# Editing a nanobody against a phage tail protein

A tyrosine on one helix of this bacterial phage tail protein offers a binder both an aromatic face and a hydrogen-bonding hydroxyl. Around it lie hydrophobic side chains, with glutamates and a glycine-rich loop farther along the site.

The target sequence is: MALLSRADILQALDLPRERVAVPEWGGEVYVRALNGSERDSLEAWMLEMNGKGAQDLYANFTARLAAMTMVGEDGENLFTLADIQVLGKKSANALRRVMDVAQRLSGVTQADVEELTKNSASDQSDDSGSV

The starting nanobody (VHH) is: QVQLVESGGGLVQAGGTLKLSCAASGSTSRILLMAWYRQAPGKQRELVASISRRGIKNYADSVKGRFTISKDNAENTLYLRMNSLKPEDTAVYYCKAHALRRLLILEYWGQGTQVTVSS

Modelled complex:
């Protein structure tokens, strides 16, 4: 395996994308991974969010991740962060399909998903969902 | 991992006051939201109040003006001060936290503390 130069690294197309069926919208969209600065920016924004409660938290996270990762055939984003409120009004199941793929492509592992399941099922009286 | 331990429940007369505490430990730096829920016998668990990381508070209509949620960030402790208590406030009160981890929002629950309001 050859050592990479600066130019090799910067020119590599290293963000995977996937064609995702979204029946609620009657078709398919491309969903790509976040880059490092986008992941950091999303997480920093979540930590500083001004939402009023859990519903705002999940809706804003889902819509923002979808806006950052849905791309056209040319690889360009279909939406901007200005579109988060409009996207937030779309089908929750549709946005979840996009979010699940975006998370997996961006490095969410099976171990991370298993930890989510354990936390959600730790109490029989727990009726809350997880993202 | 976040652990939540509630305390401060008990028996109190109607019109009385009670203060609940929820001590959070573990990976608390990425908590996005904390909340109090309650569950009366035979009823679904319901939101009582929530407080965001930035301090934005939200209350159920049934407790507005009577209950105050607050948080001590230095001690990682969530509080619920309950004034003008009514028998209808009788329930097990649960602490909940939402925490960010690796593009996931995780939910953590405490074990609950009983509040009983006698008439």
């Amino acid at each position: 395996m050859a050592l990479l130069s600066r130019a090799d690294i910067l020119q590599a197309l290293d963000l995977p994308r996937e064609r995702v069926a979204v029946p609620e919208w009657g078709g398919e969209v491309y969903v790509r991974a976040l880059n490092g600065s986008e992941r950091d920016s999303l997480e920093a924004w979540m930590l500083e969010m001004n939402g009023k409660g859990a519903q705002d938290l999940y809706a804003n996270f889902t819509a923002r991740l979808a806006a950052m990762t849905m791309v056209g055939e040319d690889g360009e984003n279909l939406f901007t962060l200005a579109d988060i409120q409009v996207l937030g009004k779309k089908s929750a199941n549709a946005l979840r399909r996009v979010m699940d793929v975006a998370q997996r492509l961006s490095g969410v592992t099976q171990a991370d998903v298993e930890e989510l399941t354990k936390n959600s099922a730790s109490d029989q009286s727990d009726d809350s969902g997880s993202v | 991992q976040v652990q939540l331990v509630e305390s401060g429940g008990g028996l109190v007369q109607a019109g009385g006051t009670l203060k609940l505490s929820c001590a959070a430990s573990g990976s608390t730096s990425r908590i996005l939201l904390m909340a109090w829920y309650r569950q009366a016998p035979g009823k679904q668990r319901e939101l009582v109040a929530s407080i965001s990381r930035r301090g934005i508070k939200n209350y159920a209509d049934s407790v507005k003006g009577r209950f105050t949620i607050s948080k001590d960030n230095a001690e990682n402790t969530l509080y619920l001060r309950m004034n003008s208590l009514k028998p209808e406030d009788t329930a097990v009160y649960y602490c909940k936290a939402h925490a960010l981890r690796r593009l996931l929002i995780l939910e953590y629950w405490g074990q609950g503390t009983q509040v009983t309001v006698s008439s």

Every structure and binding outcome here is computed, and none comes from measurement. Numbering runs sequentially along each chain and follows no antibody scheme. Each variant is built on and compared with the incumbent, the best design so far.

## R30G/R53V

Our calculations indicate that R30G/R53V strongly disfavors complex formation. In the starting binder, Arg30 of CDR1 forms a salt bridge with target Glu43, while Arg53 of CDR2 lies against target Leu47 and hydrogen-bonds to its backbone. Neither glycine nor valine can supply those polar links, which may explain why no reliable pose emerges.

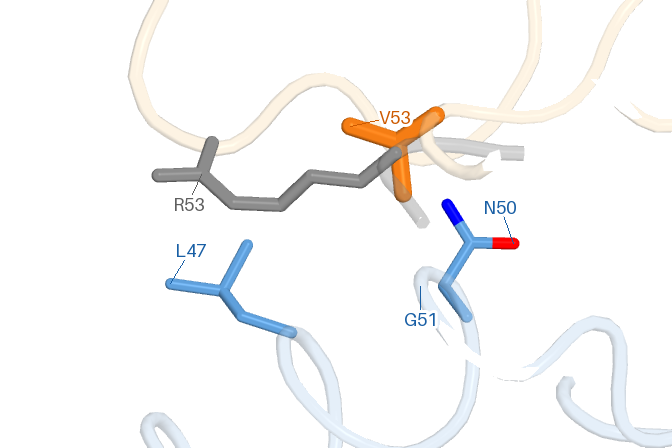
R53V near target Leu47, Asn50 and Gly51, with the old side chain gray, the new one orange and target residues blue. Throughout, dashed lines are the polar contacts of just the one model drawn; the discussion ignores those that don't recur across predictions.

## R54S/N58E

When R54S/N58E is introduced, predicted binding declines sharply. Binder Arg54 originally pairs with target Glu48, and binder Asn58 just grazes target Lys52. The variant cannot be placed with confidence. Making CDR2 more negative near a glutamate is a plausible cause, though either edit could be responsible.

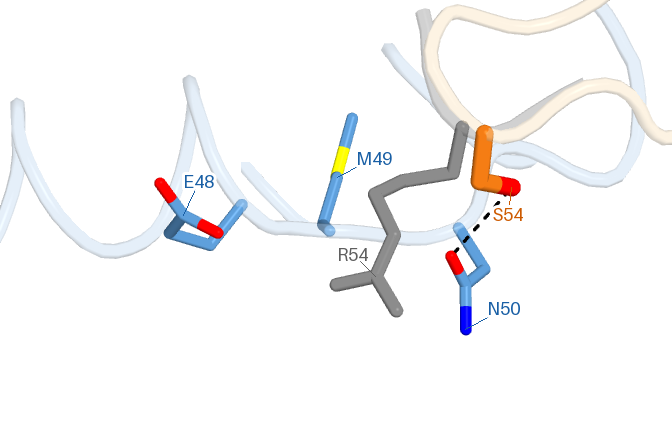
R54S beside target Glu48, Met49 and Asn50.

## S29N/R54Q

The S29N/R54Q form is predicted to perform on a par with the incumbent, which stays. Binder position 29 only brushes target Leu47 with either side chain. Gln54 gives up the salt bridge but rests against target Glu48 and Asn50 and hydrogen-bonds to the Leu47 backbone. The charge at 54 thus seems dispensable when a long polar side chain replaces it.

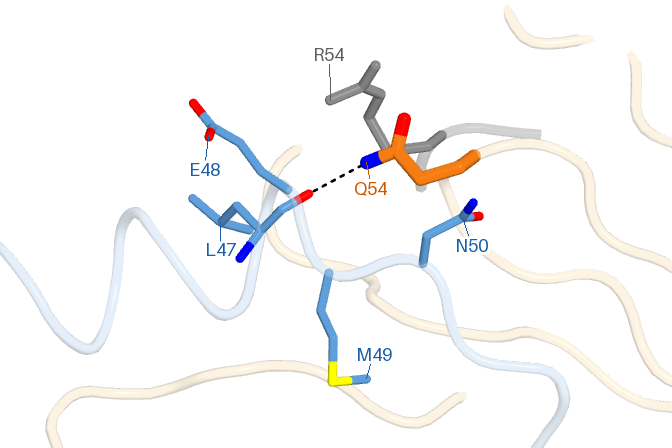
R54Q with target Leu47, Glu48, Met49 and Asn50.

## L32I/R53K

In the L32I/R53K variant, modelled binding is far weaker than in the incumbent. Binder Leu32 normally nestles among target Met46, Leu47 and Leu57, and binder Arg53 holds the Leu47 backbone. Both edits look conservative, yet no dependable pose remains. Isoleucine branches closer to the backbone and may fit this patch poorly, but lysine's share is unresolved.

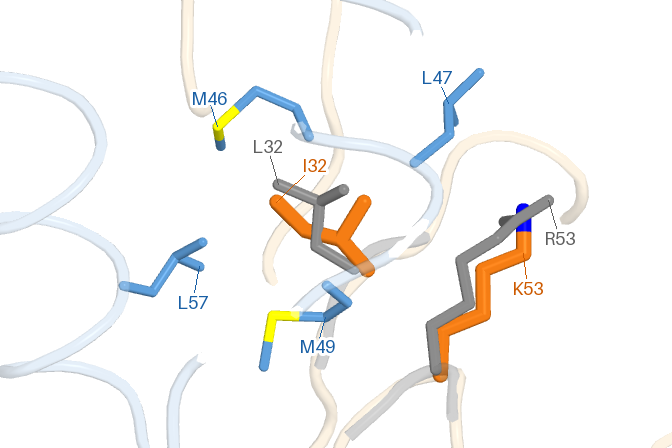
L32I and R53K with target Met46, Leu47, Met49 and Leu57.

## L32R/I56L

The calculations indicate that L32R/I56L heavily disfavors the complex. With no trustworthy pose, the explanation has to come from the starting contacts. Arginine at 32 would bring a charge into the hydrophobic patch that leucine occupies. That seems costlier than rearranging binder Ile56 against target Asn50 and Lys52, although the two effects are not separated.

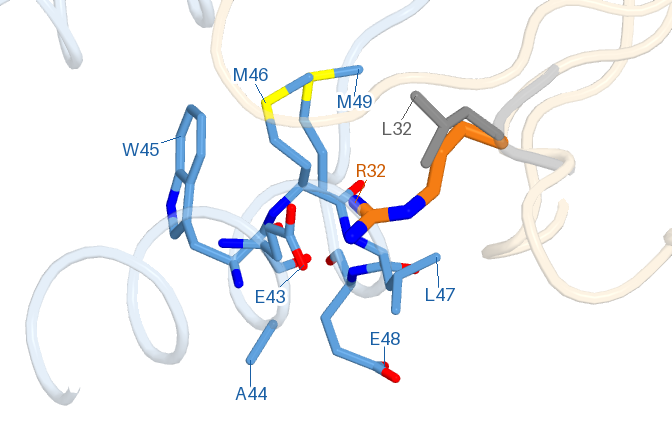
L32R, laid onto the earlier design's pose, with target Glu43, Ala44, Trp45, Met46, Leu47, Glu48 and Met49.

## R54Q/I105V

With R54Q/I105V in place, predicted binding declines. Gln54 repeats the contacts it makes in the neutral S29N/R54Q variant, which points to the CDR3 edit. Binder Ile105 spans target Met46, Leu57, Phe61 and the site's tyrosine, Tyr58, whereas valine reaches only Tyr58. Binder His98 also loses touch with Leu57. The shorter side chain apparently leaves this cluster underfilled.

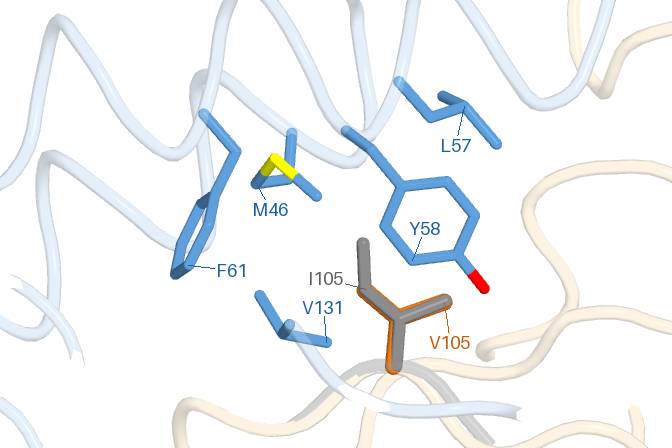
I105V with target Met46, Leu57, Tyr58, Phe61 and Val131.

## H98W/L104M

The H98W/L104M form is predicted to perform better than the starting design and becomes the incumbent. Binder His98 contacts target Leu57 and Tyr58, hydrogen-bonding to the latter. Tryptophan drops that bond but extends across to target Ala54. Met104 keeps leucine's contacts with target Val108 and Leu116 and exchanges Asp112 for Val113, while binder Asn58 gains a hydrogen bond to the target Lys52 backbone. Broader nonpolar coverage probably helps, though this pair alone cannot apportion the credit.

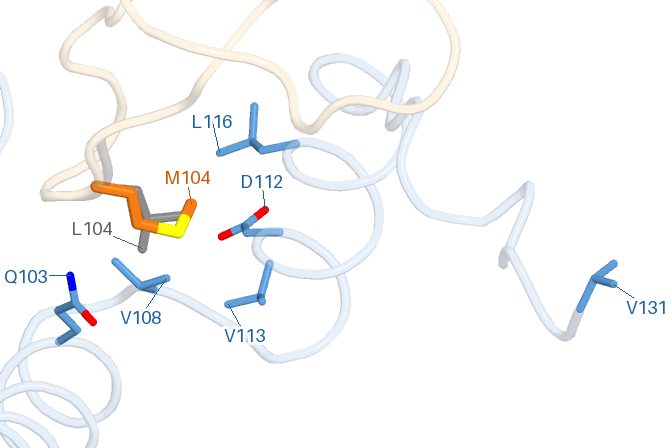
L104M with target Gln103, Val108, Asp112, Val113, Leu116 and Val131.

## W98H/M104P

In the W98H/M104P variant, binding is expected to be far weaker than in the incumbent. Restoring histidine leaves Pro104 as the only difference from the starting design, so the loss of a credible pose traces to proline. Its ring restricts the backbone and probably cannot match methionine's reach toward target Val108, Val113 and Leu116.

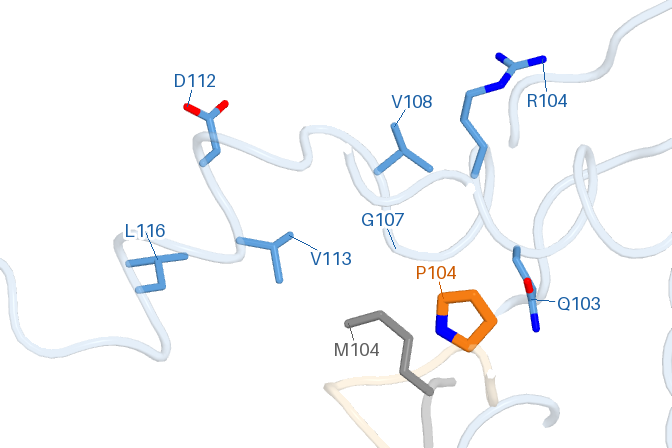
M104P with target Gln103, Arg104, Gly107, Val108, Asp112, Val113 and Leu116.

## R53Y/Y108F

Our calculations indicate that R53Y/Y108F is roughly neutral toward complex formation, and it is not carried forward. Binder Tyr53 still leans on target Leu47, without arginine's backbone hydrogen bond, and Phe108 loses tyrosine's contact with target Asn119. Binder Ile56 leaves target Lys52, but binder Arg30 and Leu100 gain packing against target Glu43 and Phe61, respectively, perhaps balancing the losses.

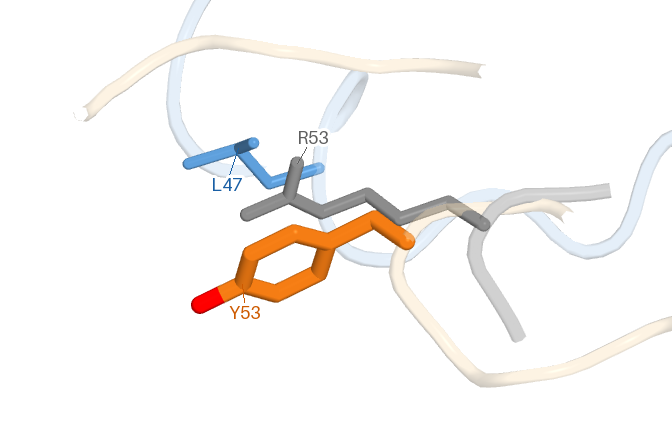
R53Y beside target Leu47.

## L33I/Y108E

When L33I/Y108E enters the incumbent, computed binding declines. Binder Ile33 keeps target Gly53 but trades Ala54 for Leu57, and Glu108 hydrogen-bonds to target Asn119 where tyrosine rests against it. In CDR2, Arg54 loses a hydrogen bond to the target Glu48 backbone and Ile56 parts from target Lys52, suggesting a looser seat on the target's loop.

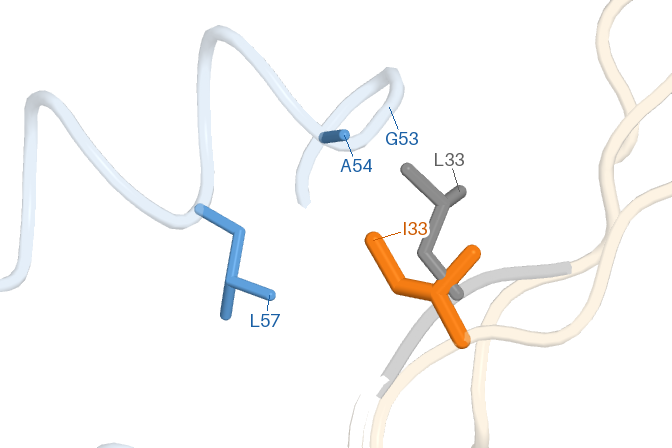
L33I with target Gly53, Ala54 and Leu57.

## W98Y/M104L

The W98Y/M104L form performs about as well as the incumbent in the predictions and does not replace it. Binder Tyr98 covers target Ala54, Leu57 and Tyr58 as tryptophan does. Leu104 meets target Val108 and Asp112 but misses Val113 and Leu116, and binder Tyr108 leaves target Asn119. Since this variant differs from the start only at 98, a larger aromatic there seems sufficient for the earlier gain.

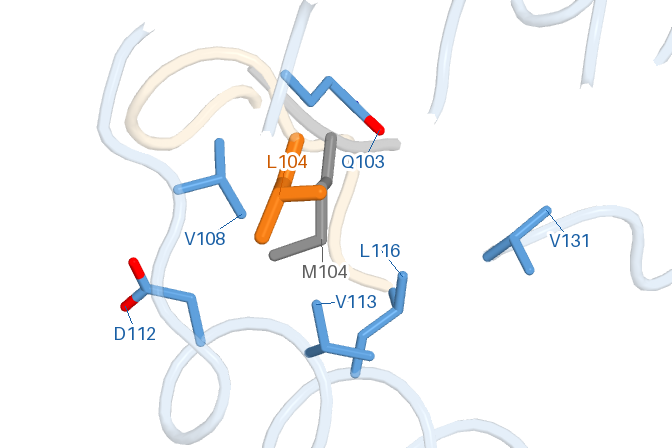
M104L with target Gln103, Val108, Asp112, Val113, Leu116 and Val131.

## R101G/M104L

In the R101G/M104L variant, predicted binding is much weaker, and no pose is convincing. Leucine at 104 is tolerated in other designs, so suspicion falls on glycine. Binder Arg101, paired with target Glu115 at the start, only skims target Leu116 in the incumbent, so lost contacts explain little. Glycine may instead make CDR3 too flexible.

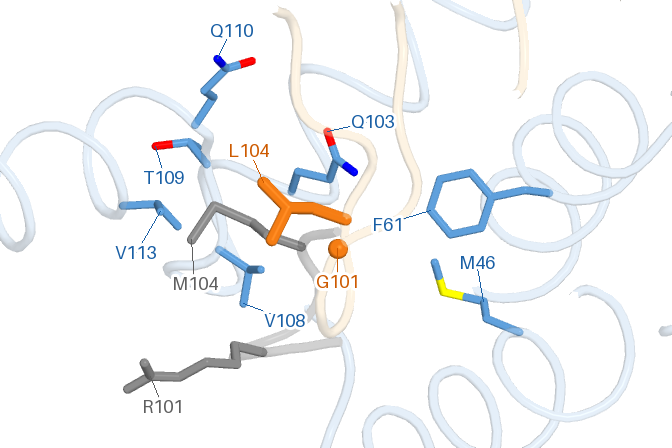
M104L and R101G with target Met46, Phe61, Gln103, Val108, Thr109, Gln110 and Val113.

## L100S/L103M

The calculations indicate that L100S/L103M disfavors the complex. Binder Leu100 lies against target Glu43 and Met46, and serine keeps Met46 while hydrogen-bonding to Glu43. Binder Met103 retains target Leu34 and Arg39 and trades Val108 for packing against Leu65, Gln103 and Ser106. Its backbone still bonds to Gln103 but no longer to Glu43, and binder Arg54 releases the target Glu48 backbone. The wider reach apparently fails to repay these lost bonds or the reduced bulk at 100.

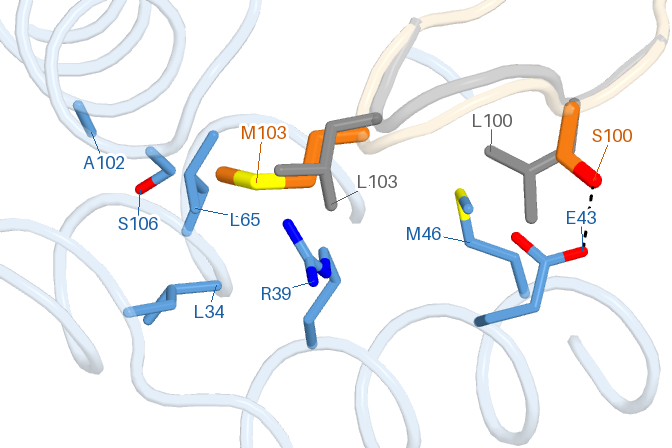
L103M and L100S with target Leu34, Arg39, Glu43, Met46, Leu65, Ala102 and Ser106.

## R30H/S52L

When R30H/S52L is introduced, modelled binding falls steeply. Binder His30 makes no stable contact, so the salt bridge to target Glu43 disappears. Leu52 presses on target Gly51, which serine hardly reaches, and binder Ile56 loses target Lys52. New contacts from binder Leu100 to target Phe61 and binder Trp109 to target Gln124 do not compensate. Both variants lacking Arg30 fare very poorly, implicating the salt bridge, although each carries another edit.

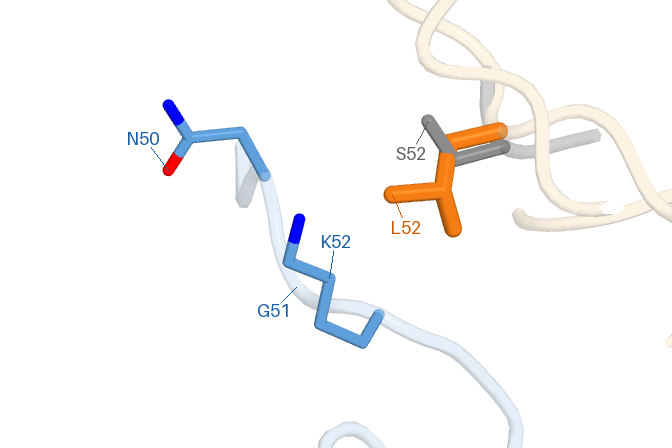
S52L beside target Asn50, Gly51 and Lys52.

## E107L/Y108T

The E107L/Y108T form is predicted to perform worse than the incumbent. Leucine cannot reproduce binder Glu107's hydrogen bond to target Tyr58 and only grazes that residue and Leu116, while Thr108 loses target Asn119. Binder Trp98 picks up a bond to Tyr58, but binder Asn58 and Met104 let go of the target Lys52 backbone and Val113, respectively. The cost may therefore be spread across the interface.

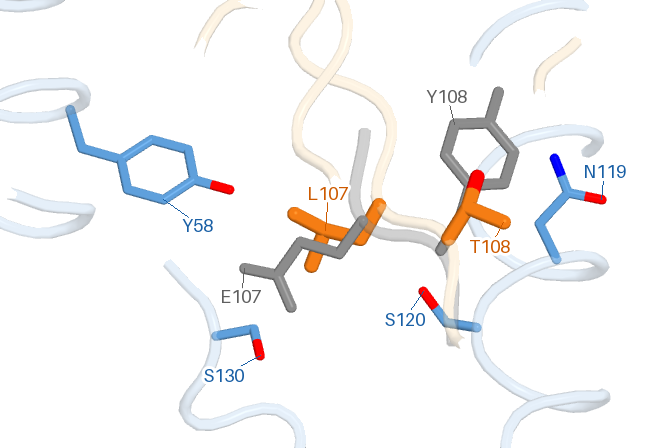
E107L and Y108T with target Tyr58, Asn119, Ser120 and Ser130.

## L33F/I56F

In the L33F/I56F variant, computed binding is weaker. The larger rings find no new partners: binder Phe33 keeps target Gly53 but loses Ala54, and Phe56 meets target Lys52 as isoleucine does. Binder Ser52 gains a hydrogen bond to target Asn50, while Arg54 loses its bond to the target Glu48 backbone. This loop may offer no hollow deep enough to reward aromatic bulk.

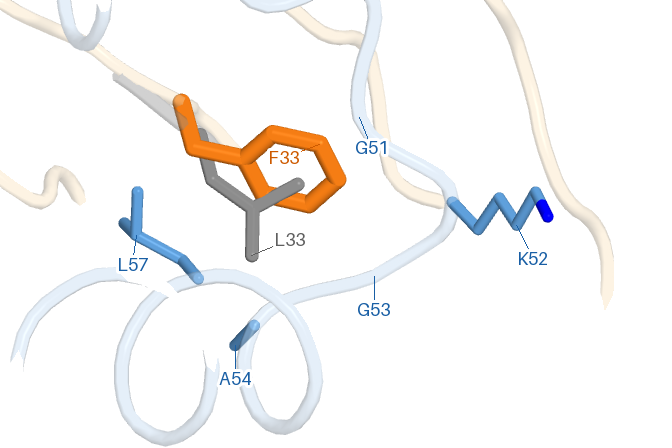
L33F with target Gly51, Lys52, Gly53, Ala54 and Leu57.

## R53V/E107D

Our calculations indicate that R53V/E107D disfavors complex formation. Binder Val53 scarcely reaches target Leu47 and lacks arginine's bond to its backbone. Asp107 loses the hydrogen bond to target Tyr58, bonds through its own backbone to target Ser120, and sits near the like charge of target Asp123. Binder Leu100 gains target Phe61, but both new side chains look too short for their predecessors' roles.

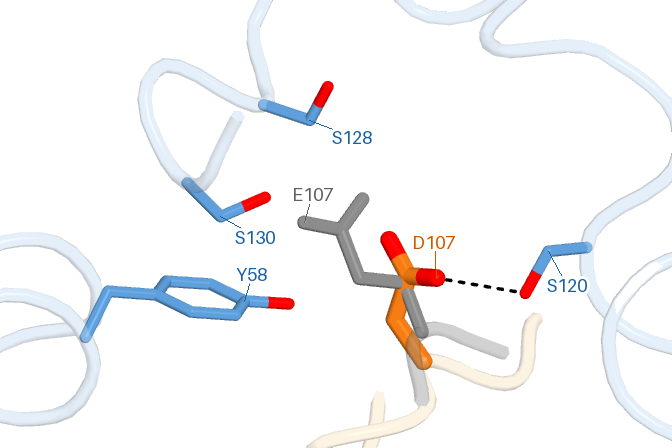
E107D with target Tyr58, Ser120, Ser128 and Ser130.

## I56T/R101P

When I56T/R101P is introduced, predicted binding improves, and the variant becomes the incumbent. Binder Thr56 exchanges isoleucine's contact with target Lys52 for a hydrogen bond to Asn50. Pro101 settles against target Leu116, which arginine only skims, and binder Leu100 gains target Phe61. A small hydroxyl side chain plausibly suits the polar loop, and proline may steady CDR3 where glycine would loosen it. Neither edit is tested alone.

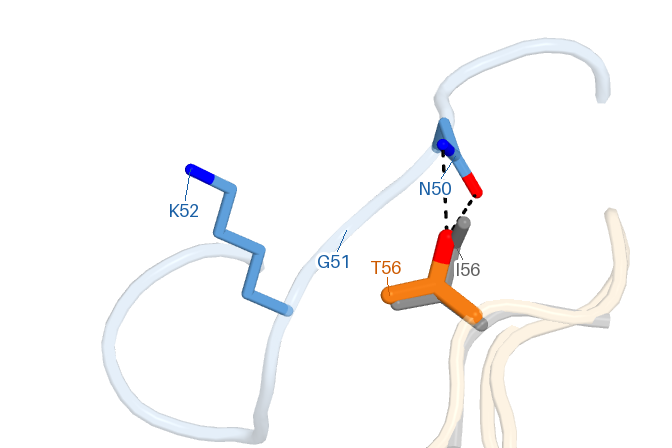
I56T beside target Asn50, Gly51 and Lys52.

## The final design: I56T/H98W/R101P/L104M

The best design overall carries these four edits. It is predicted to bind far better than the start, with a confidently modelled interface.

Its sequence is: QVQLVESGGGLVQAGGTLKLSCAASGSTSRILLMAWYRQAPGKQRELVASISRRGTKNYADSVKGRFTISKDNAENTLYLRMNSLKPEDTAVYYCKAWALPRLMILEYWGQGTQVTVSS

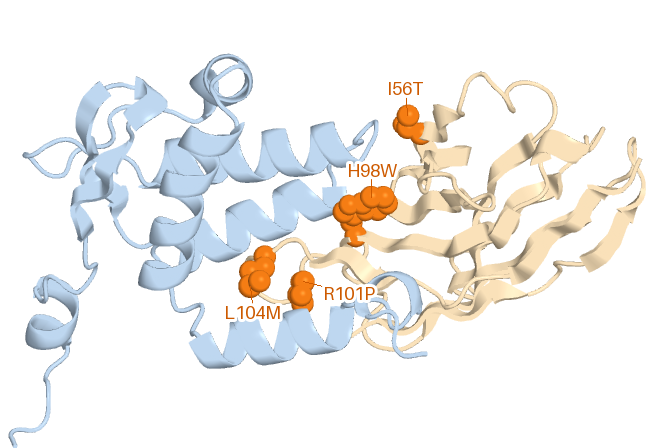
The whole final complex, with the target pale blue, the binder pale orange and the side chains changed by I56T/H98W/R101P/L104M as orange spheres.

## What this target wants from a binder

The predictions favor close hydrophobic coverage of target Met46, Leu57, Tyr58 and Phe61. The binder supplies it with tryptophan or tyrosine at 98, isoleucine at 105 and leucines at 32, 33 and 100. Binder Leu103 extends that surface toward target Leu34 while its backbone bonds to target Glu43 and Gln103. Methionine or leucine at binder 104 covers target Val108, and proline at 101 meets target Leu116.

Around this core, the favored designs keep side chains long enough to reach their partners: binder Arg30 for target Glu43, Glu107 for target Tyr58, arginine or tyrosine at 53 for target Leu47, and arginine or glutamine at 54 for target Glu48. In the best model, the binder's small polar Ser52, Thr56 and Asn58 hydrogen-bond to the target loop at Asn50 and Lys52.

The predictions disfavor proline at binder 104. With less certainty, because the edits come in pairs, they also argue against replacing Arg30 or Leu32, putting glycine at 101, shortening the side chains at 53, 105 or 107, and adding bulk or negative charge against the target's loop.